# Shaping a minibinder against a Helicobacter DUF1353 protein

The surface that this binder covers on its target, a DUF1353 domain-containing protein from Helicobacter, has two main parts. One is an exposed β-strand near the N-terminus. The other is a loop that, together with the helical residues on either side, presents aromatic rings, prolines and an arginine.

Target sequence: MSKFRDPLHVKVLDDGKHYEVLQTFTYYLDSNKEALLKVEQGFITDFASVPRVFWSIYPPFGRYTKCAVLHDRLCVAFLNKELWNNVAVDKDKLPAVLQNRFIRRYEADQLFLESMKAIKVNAFTRSVLYACVRVYAIFKYGFKA

The 70-residue starting minibinder: QKYDSAYIFMEEDEDGNFTGIFTVDDGSKLKFYEDNDGNIDYYSYDKNGKEKRISYRRFVRDFIDKLRDQ

Structure prediction before any mutation:
């Protein structure tokens, strides 16, 4: 059973580039399934975590799609200086190290990799996608991002 | 050709197999199915609902490229 709780359901918006999440989905951070992150209904993503130039090499939608949407949500939270509490279903269930703390970009990127591992995205695909987000983040925000 | 509205629905079954359904506003439907071993099949549906297995290149051309163009 994957660490994602619900199906992915999105509407392609009129520009063909943005997608609206129609149904909230959650991701378990821990093995006890108590710490849940969420991507809320109404969230709009452009799938920036999966570069469109790579769509000819591997499927644009599949196992890793929820991981990419979750990553996009966390990247938005990083840019908006949101706390981890804001993306949790129940903030009191978060690991103490995350409670009342701003989301850092490398944490979002590491979670992208870990979530792809959890749902058995093959090693080549997950490594390429992770490298892309890390290289972008380092160039954009510096080595400490 | 562009779409005015399109929907993507993806779910995983208990065995870890994935089904993705792509629906557009004219009623056209495309499906992919990924089994737990990583094998992926793509399907299109005609106006009568008859399923036809298609290639990945045709799936990209008939759906993904149309999304990217608009």
């Amino acid at each position: 059973m994957s660490k994602f709780r619900d199906p992915l359901h999105v509407k392609v918006l009129d520009d063909g580039k943005h997608y609206e999440v129609l149904q909230t989905f959650t991701y378990y951070l821990d093995s006890n399934k108590e710490a849940l992150l969420k991507v809320e209904q109404g969230f709009i993503t452009d799938f920036a975590s999966v570069p469109r130039v790579f769509w000819s090499i591997y499927p644009p939608f599949g196992r890793y799609t929820k991981c990419a949407v979750l990553h996009d949500r966390l990247c938005v939270a990083f840019l908006n200086k949101e706390l981890w509490n804001n993306v949790a279903v129940d903030k009191d269930k978060l690991p103490a190290v995350l409670q009342n703390r701003f989301i850092r970009r490398y944490e979002a990127d590491q979670l992208f990799l870990e979530s792809m591992k959890a749902i058995k995205v093959n090693a080549f695909t997950r490594s390429v996608l992770y490298a892309c987000v890390r290289v972008y983040a380092i160039f954009k925000y510096g080595f400490k991002a | 050709q562009k779409y005015d509205s399109a929907y993507i629905f993806m779910e995983e079954d208990e065995d870890g197999n994935f089904t993705g359904i792509f629906t557009v506003d004219d009623g056209s439907k495309l499906k992919f199915y990924e089994d737990n071993d990583g094998n992926i099949d793509y399907y299109s549906y005609d106006k009568n609902g008859k399923e036809k297995r298609i290639s990945y290149r045709r799936f990209v051309r008939d759906f993904i490229d149309k999304l990217r163009d608009q």

All structures and binding effects described here are computed, and none of these binders has been made or tested in a laboratory.

In the starting model, the binder's first strand pairs with the target's strand: binder Ala6, Ile8 and Met10 form backbone hydrogen bonds with target Val12, Val10 and Leu8, respectively. The binder's second and third strands meet the target loop at Phe61, Gly62 and Arg63, while its helix reaches target Trp55, Pro59 and Pro60.

Each round makes one replacement in the binder and compares the result with the baseline, the best design so far. At first, this is the starting design.

## Round 1: Phe18→Tyr

Phe18→Tyr, in the binder's second strand, is predicted to be harmless. Either ring rests against target Arg63. Tyrosine preserves the flat aromatic face that suits an arginine neighbour, and its extra hydroxyl brings no evident advantage, so the baseline keeps phenylalanine.

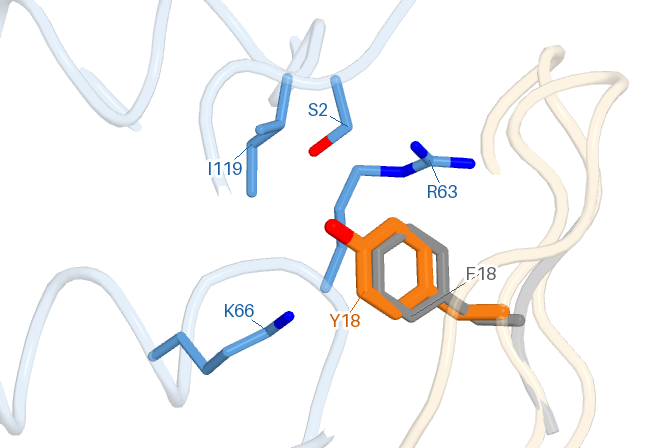
Phe18→Tyr, with the old side chain in gray, the new one in orange, and target Ser2, Arg63, Lys66 and Ile119 in blue. Throughout, dashed lines are the polar contacts of just the one model drawn; only those that persist from model to model count as bonds in the text.

## Round 2: Arg68→Val

In the binder's helix, Arg68→Val is also predicted to be harmless. Arginine lies against target Trp55, whereas the shorter valine only grazes target Gly16 and Arg52. Giving up this tryptophan contact has no clear cost, which suggests that it contributes little. With nothing gained either, Arg68 stays.

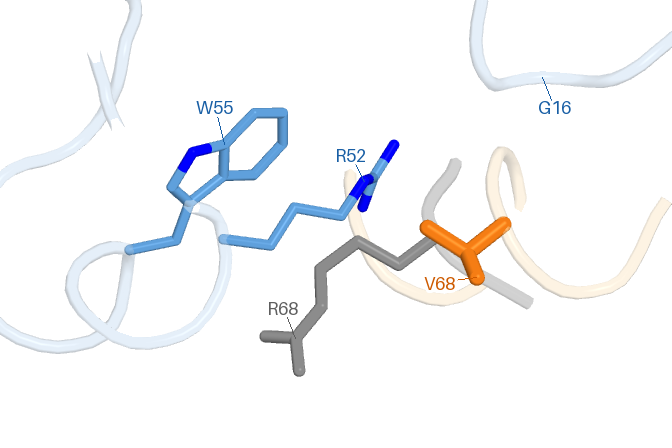
Arg68→Val with target Gly16, Arg52 and Trp55.

## Round 3: Asp4→Thr

The prediction for Asp4→Thr, in the loop before the binder's first strand, is neutral. Aspartate just brushes target Asp14, and threonine makes similarly faint contact with target Lys11, Val12 and Asp14. Removing one of two neighbouring negative charges can relieve repulsion, but these side chains probably meet too loosely for it to matter. The baseline is unchanged.

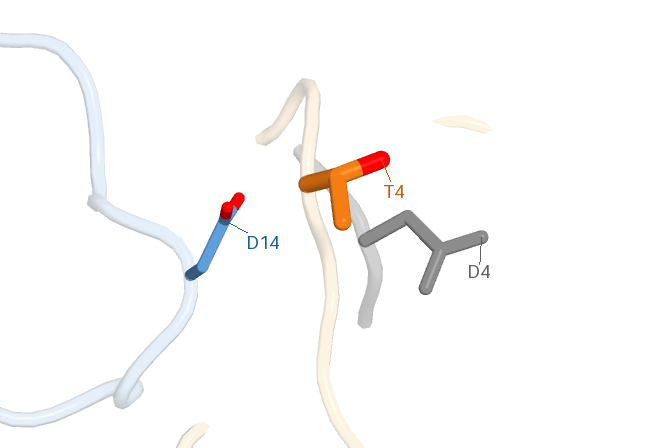
Asp4→Thr beside target Asp14.

## Round 4: Gln70→Asn

At the binder's C-terminus, Gln70→Asn is predicted to make no real difference. Glutamine skims target Asp14, Asp15 and Gly16, while asparagine, the same amide on a shorter stalk, skims only Asp15. Neither polar residue settles onto the target, and the replacement is not kept.

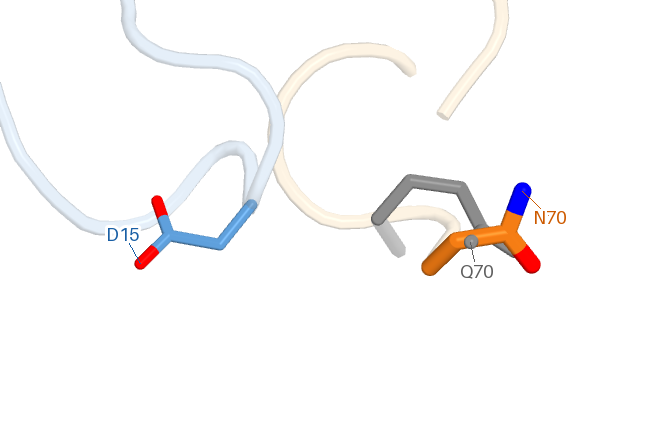
Gln70→Asn beside target Asp15.

## Round 5: Ser44→Ala

Ser44→Ala, in the binder's fourth strand, is computed to be harmless. Neither residue has a lasting contact with the target, so removing the hydroxyl presumably goes unnoticed at the interface. The baseline retains serine.

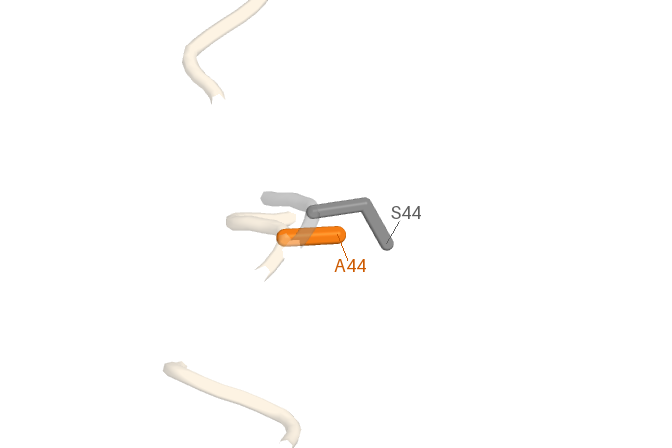
Ser44→Ala, with no target residue close enough to be drawn.

## Round 6: Ile8→Glu

Ile8→Glu, in the middle of the binder's first strand, is predicted to be very harmful. Besides pairing with the backbone of target Val10, isoleucine nestles among target Val10, Val12, Tyr19 and Phe61. With glutamate, the binder cannot be placed reliably on the target, so there are no new contacts to inspect.

The likely cause is the cost of burying a charge. A carboxylate would have to give up its water to enter this largely nonpolar site, with little in return. Ile8 stays.

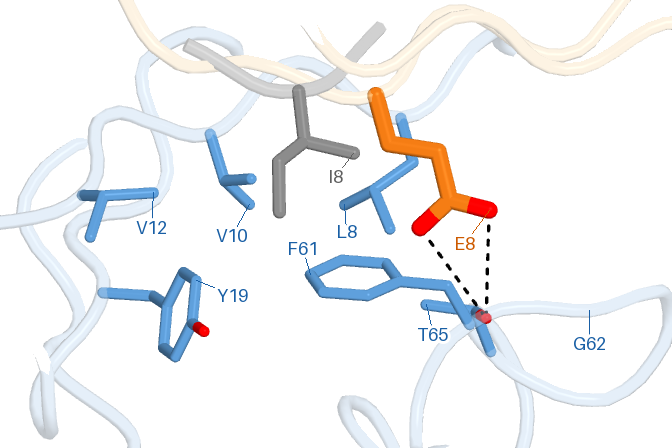
Ile8→Glu among target residues including Val10, Val12, Tyr19 and Phe61.

## Round 7: Met10→Lys

Further along that strand, the prediction for Met10→Lys is also strongly harmful. Methionine pairs with the backbone of target Leu8 and fits its side chain against target Leu8, Phe61, Gly62 and Thr65. The lysine variant yields no trustworthy model of the complex. Since both side chains are long and flexible, the charged tip is a more plausible culprit than shape. The baseline keeps methionine.

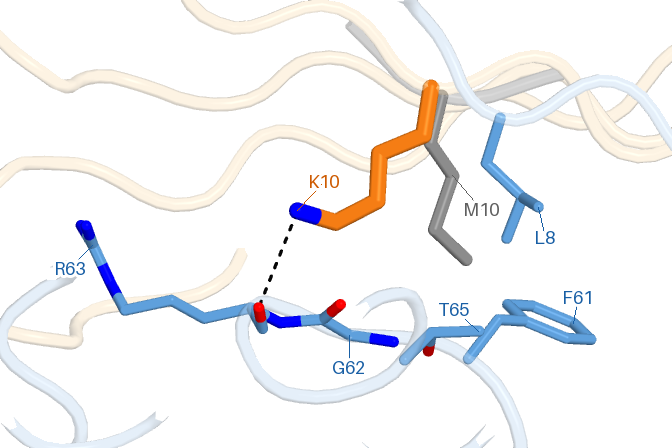
Met10→Lys with target Leu8, Phe61, Gly62, Arg63 and Thr65.

## Round 8: Glu12→Lys

Reversing a charge late in the binder's first strand, Glu12→Lys is predicted to be harmful. Both residues form a hydrogen bond with target Ser2, so the direct contacts do not explain the loss. One possibility is that nearby target Arg63 favors a negative neighbour over a positive one. The replacement is dropped.

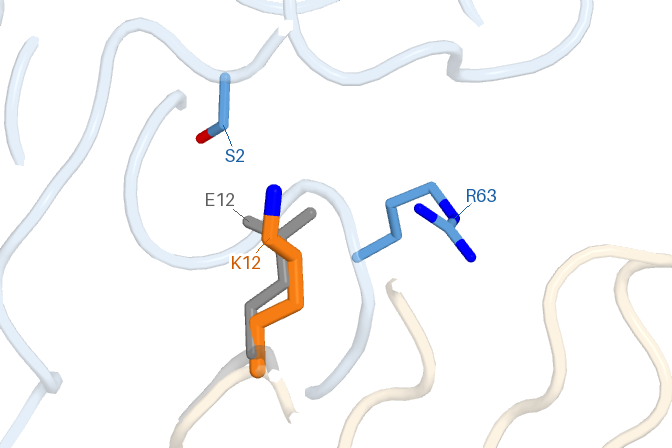
Glu12→Lys with target Ser2 and Arg63.

## Round 9: Asp35→Ser

Asp35→Ser, in the binder's third strand, comes out as harmless in the prediction. This position bonds to target Arg63 through its backbone, which serine can do just as aspartate does. Elsewhere, binder Phe18 gains contact with target Ile119, and binder Ile64 loses contact with target Trp55. There is no net benefit, and Asp35 remains.

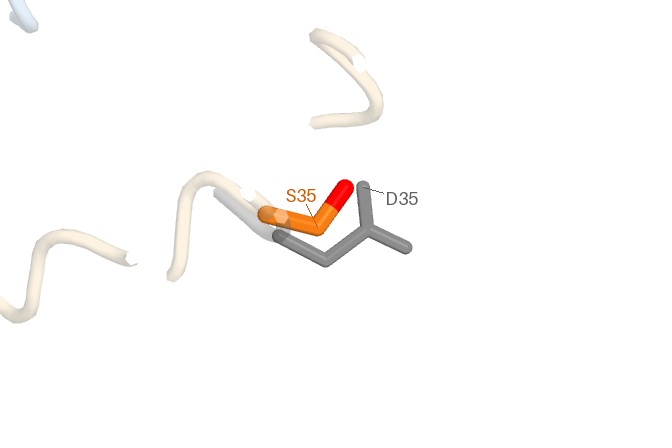
Asp35→Ser, with no target residue near enough to appear.

## Round 10: Ile8→Arg

Back in the binder's first strand, Ile8→Arg is predicted to be severely harmful. Where isoleucine sits snugly against target Val10, Val12, Tyr19 and Phe61, arginine leaves the binder without a dependable placement. Charges of both signs have now failed here, which points to a need for nonpolar character, although arginine's length may add to the problem. The starting design is still the baseline.

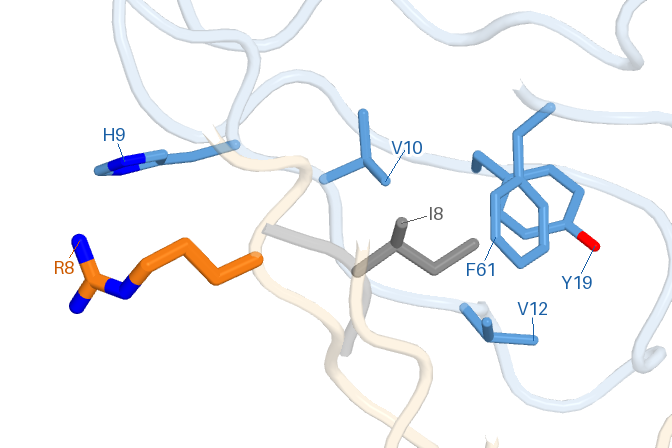
Ile8→Arg with target His9, Val10, Val12, Tyr19 and Phe61.

## Round 11: Gln70→Leu

Gln70→Leu, at the binder's last residue, is predicted to be very helpful. Glutamine only brushes the target loop from Asp14 to Gly16, but leucine settles against target Val12. A branched hydrocarbon is a natural partner for valine, and it may anchor the end of the chain in a way that neither glutamine nor asparagine can.

Other contacts shift too. Binder Phe22 now reaches target Val12, binder Tyr56 meets target Tyr58, and binder Phe59 meets target Phe61. Meanwhile, binder Ile64 leaves target Phe61, and binder Leu67 leaves target Val12. The benefit may therefore reflect a wider reseating as well as the leucine's own contact. This variant becomes the baseline.

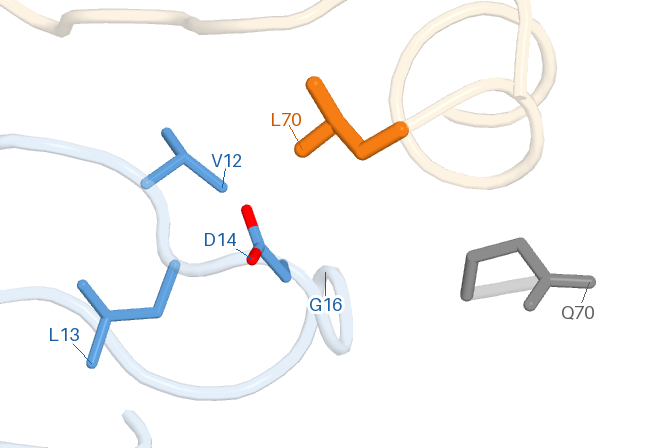
Gln70→Leu, with the old binder laid onto the new pose, beside target Val12, Leu13, Asp14 and Gly16.

## Round 12: Phe32→Ile

In the binder's third strand, Phe32→Ile is predicted to be helpful. In the baseline, phenylalanine lies against target Phe61 and Gly62; isoleucine instead meets Pro59 and Phe61. Isoleucine is smaller, still nonpolar and well suited to β-strands, so it may let the sheet fit the target loop more comfortably.

Binder Glu11 gains contact with target Pro7, binder Phe18 reaches target Gly62, and binder Glu34 adds a backbone hydrogen bond to target Arg63. In exchange, binder Met10 loses target Gly62, and binder Phe22 loses target Val12. Ile32 joins Leu70 in the baseline.

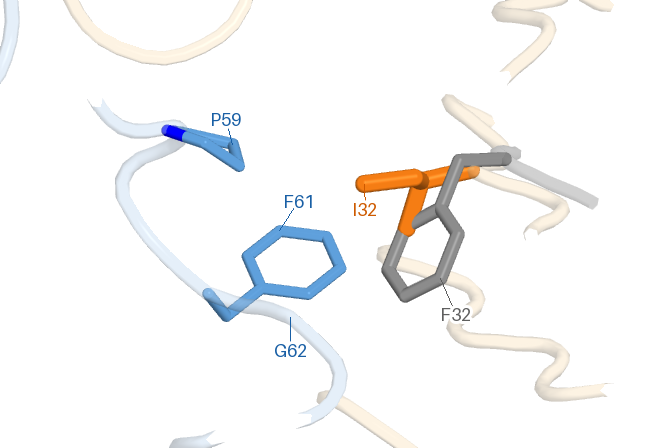
Phe32→Ile with target Pro59, Phe61 and Gly62.

## Round 13: Phe22→Met

The computed effect of Phe22→Met, in the binder's second strand, is neutral. Both side chains lean on target Phe61, suggesting that this contact needs nonpolar surface more than it needs a pair of aromatic rings. The baseline keeps Phe22.

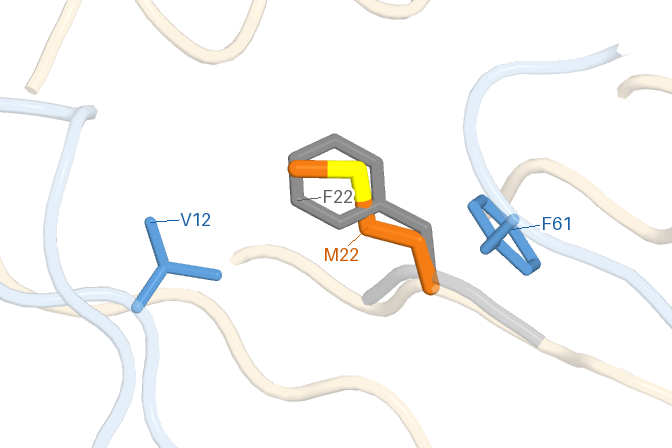
Phe22→Met with target Val12 and Phe61.

## Round 14: Phe9→Tyr

Phe9→Tyr, in the binder's first strand, is predicted to be harmless. Side chains alternate between the faces of a strand, so this one points away from binder Ile8 and Met10. Either ring covers target Pro7 and His9, and the hydroxyl appears to add nothing. Phe9 stays.

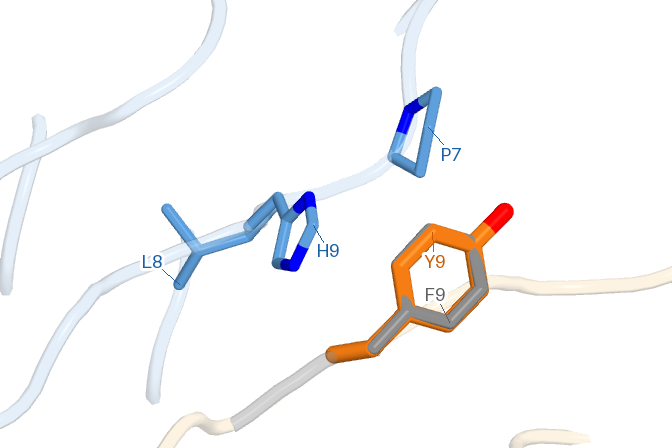
Phe9→Tyr with target Pro7, Leu8 and His9.

## Round 15: Glu11→Met

On the same face of that strand, Glu11→Met is predicted to be neither helpful nor harmful. Glutamate and methionine both rest on target Pro7. The contact probably relies on the methylene groups they share, leaving the tip free to be charged or neutral. The replacement is not carried forward.

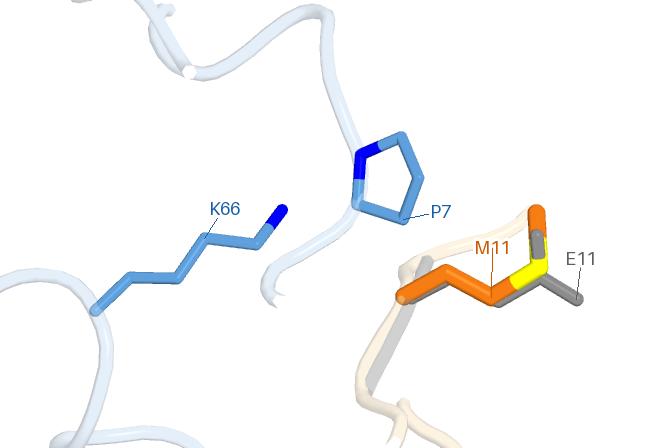
Glu11→Met with target Pro7 and Lys66.

## Round 16: Glu12→Phe

At the next binder position, Glu12→Phe is predicted to be very harmful. Glutamate makes only glancing contact with target Ser2 in this baseline, whereas phenylalanine presses against target Arg63 and Ile119. The contacts alone do not explain why the variant that touches more fares so much worse.

Lysine and phenylalanine both remove a negative charge near target Arg63, so a lost attraction would fit both results. The bulky ring may also crowd the site. Glu12 is retained.

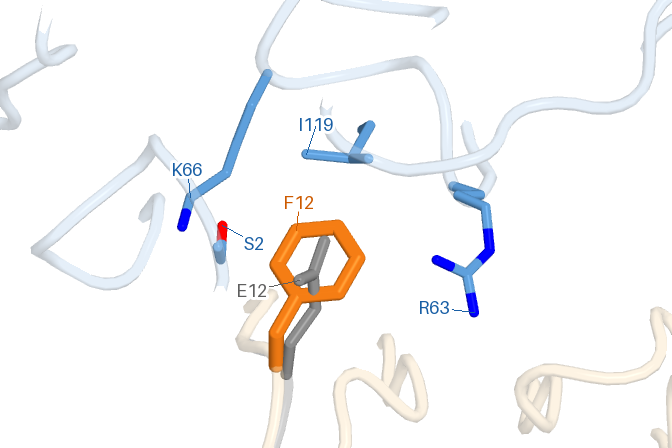
Glu12→Phe with target Ser2, Arg63, Lys66 and Ile119.

## Round 17: Met10→Trp

The prediction for Met10→Trp, in the binder's first strand, is harmful. Tryptophan preserves the backbone pairing with target Leu8 and the side-chain contacts with Leu8 and Phe61. It trades target Thr65 for Gly62, Arg63 and Lys66, and forms a hydrogen bond to the Gly62 backbone.

However, binder Phe18 loses target Gly62, and binder Glu34 loses its backbone hydrogen bond to target Arg63. The large, rigid indole seems to make its contacts at the expense of its neighbours. Methionine stays.

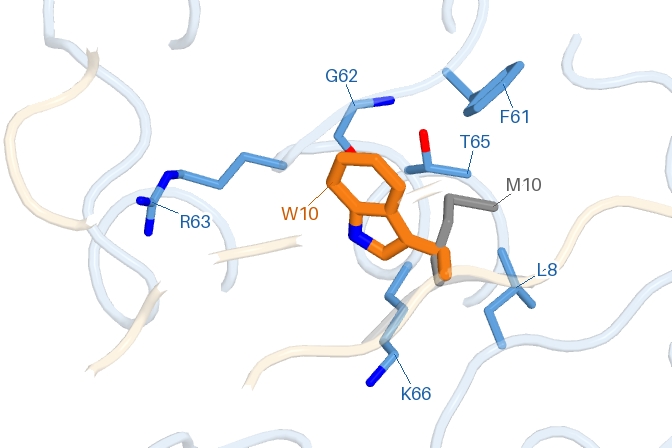
Met10→Trp with target Leu8, Phe61, Gly62, Arg63, Thr65 and Lys66.

## Round 18: Leu70→Ala

Trimming the binder's last residue with Leu70→Ala is predicted to be strongly harmful. Leucine lies on target Val12, while alanine holds no stable contact. Binder Ile64 and Leu67 return to target Phe61 and Val12, respectively, as in the starting design. Binder Ile32, Tyr56 and Phe59 lose their respective contacts with target Pro59, Ser56 and Pro60.

Taken with glutamine and asparagine, alanine suggests that this position needs both nonpolar character and enough reach. The baseline keeps leucine.

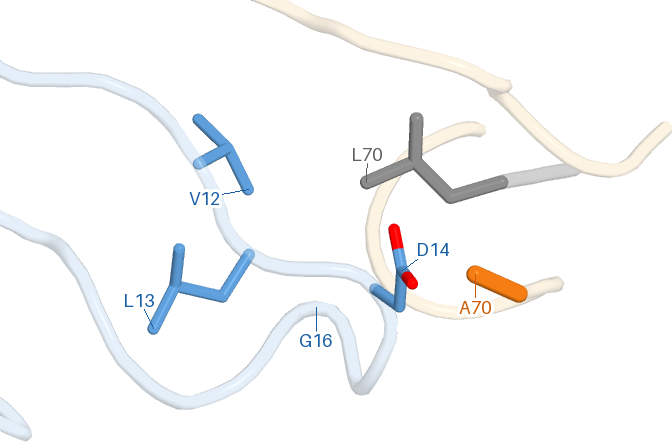
Leu70→Ala with target Val12, Leu13, Asp14 and Gly16.

## The best design: Phe32→Ile/Gln70→Leu

Final sequence: QKYDSAYIFMEEDEDGNFTGIFTVDDGSKLKIYEDNDGNIDYYSYDKNGKEKRISYRRFVRDFIDKLRDL

The best design carries Phe32→Ile/Gln70→Leu. It is predicted to be far better than the start, and its interface is modelled with confidence.

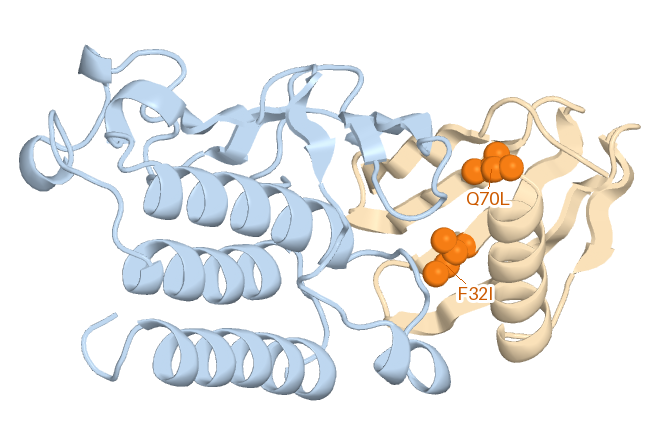
The whole final complex, with the target in pale blue, the binder in pale orange and the side chains of Phe32→Ile/Gln70→Leu as orange spheres.

## What this target wants from a binder

The predictions favor a binder strand that pairs with target Leu8, Val10 and Val12 and places nonpolar side chains between that strand and target Phe61. Binder Ile8 and Met10 fill this role. At binder position 70, they favor a nonpolar residue long enough to reach target Val12, as leucine is.

Against the target loop, isoleucine is preferred to phenylalanine at binder position 32, and glutamate to lysine or phenylalanine at position 12. Target Arg63 is held by the ring of binder Phe18, a salt bridge from Glu34, and backbone hydrogen bonds from binder Gly16, Glu34 and Asp35. Binder Tyr56, Phe59, Val60, Phe63 and Ile64 cover the target stretch from Trp55 to Phe61, although neither they nor Glu34 were varied.

The models accept either phenylalanine or tyrosine at binder positions 9 and 18, and methionine at 11 and 22. They are also indifferent to the replacements tried at 4, 35, 44 and 68. They disfavor a charge at 8, lysine or a bulky indole at 10, loss of the acid at 12, and a tiny or polar side chain at 70.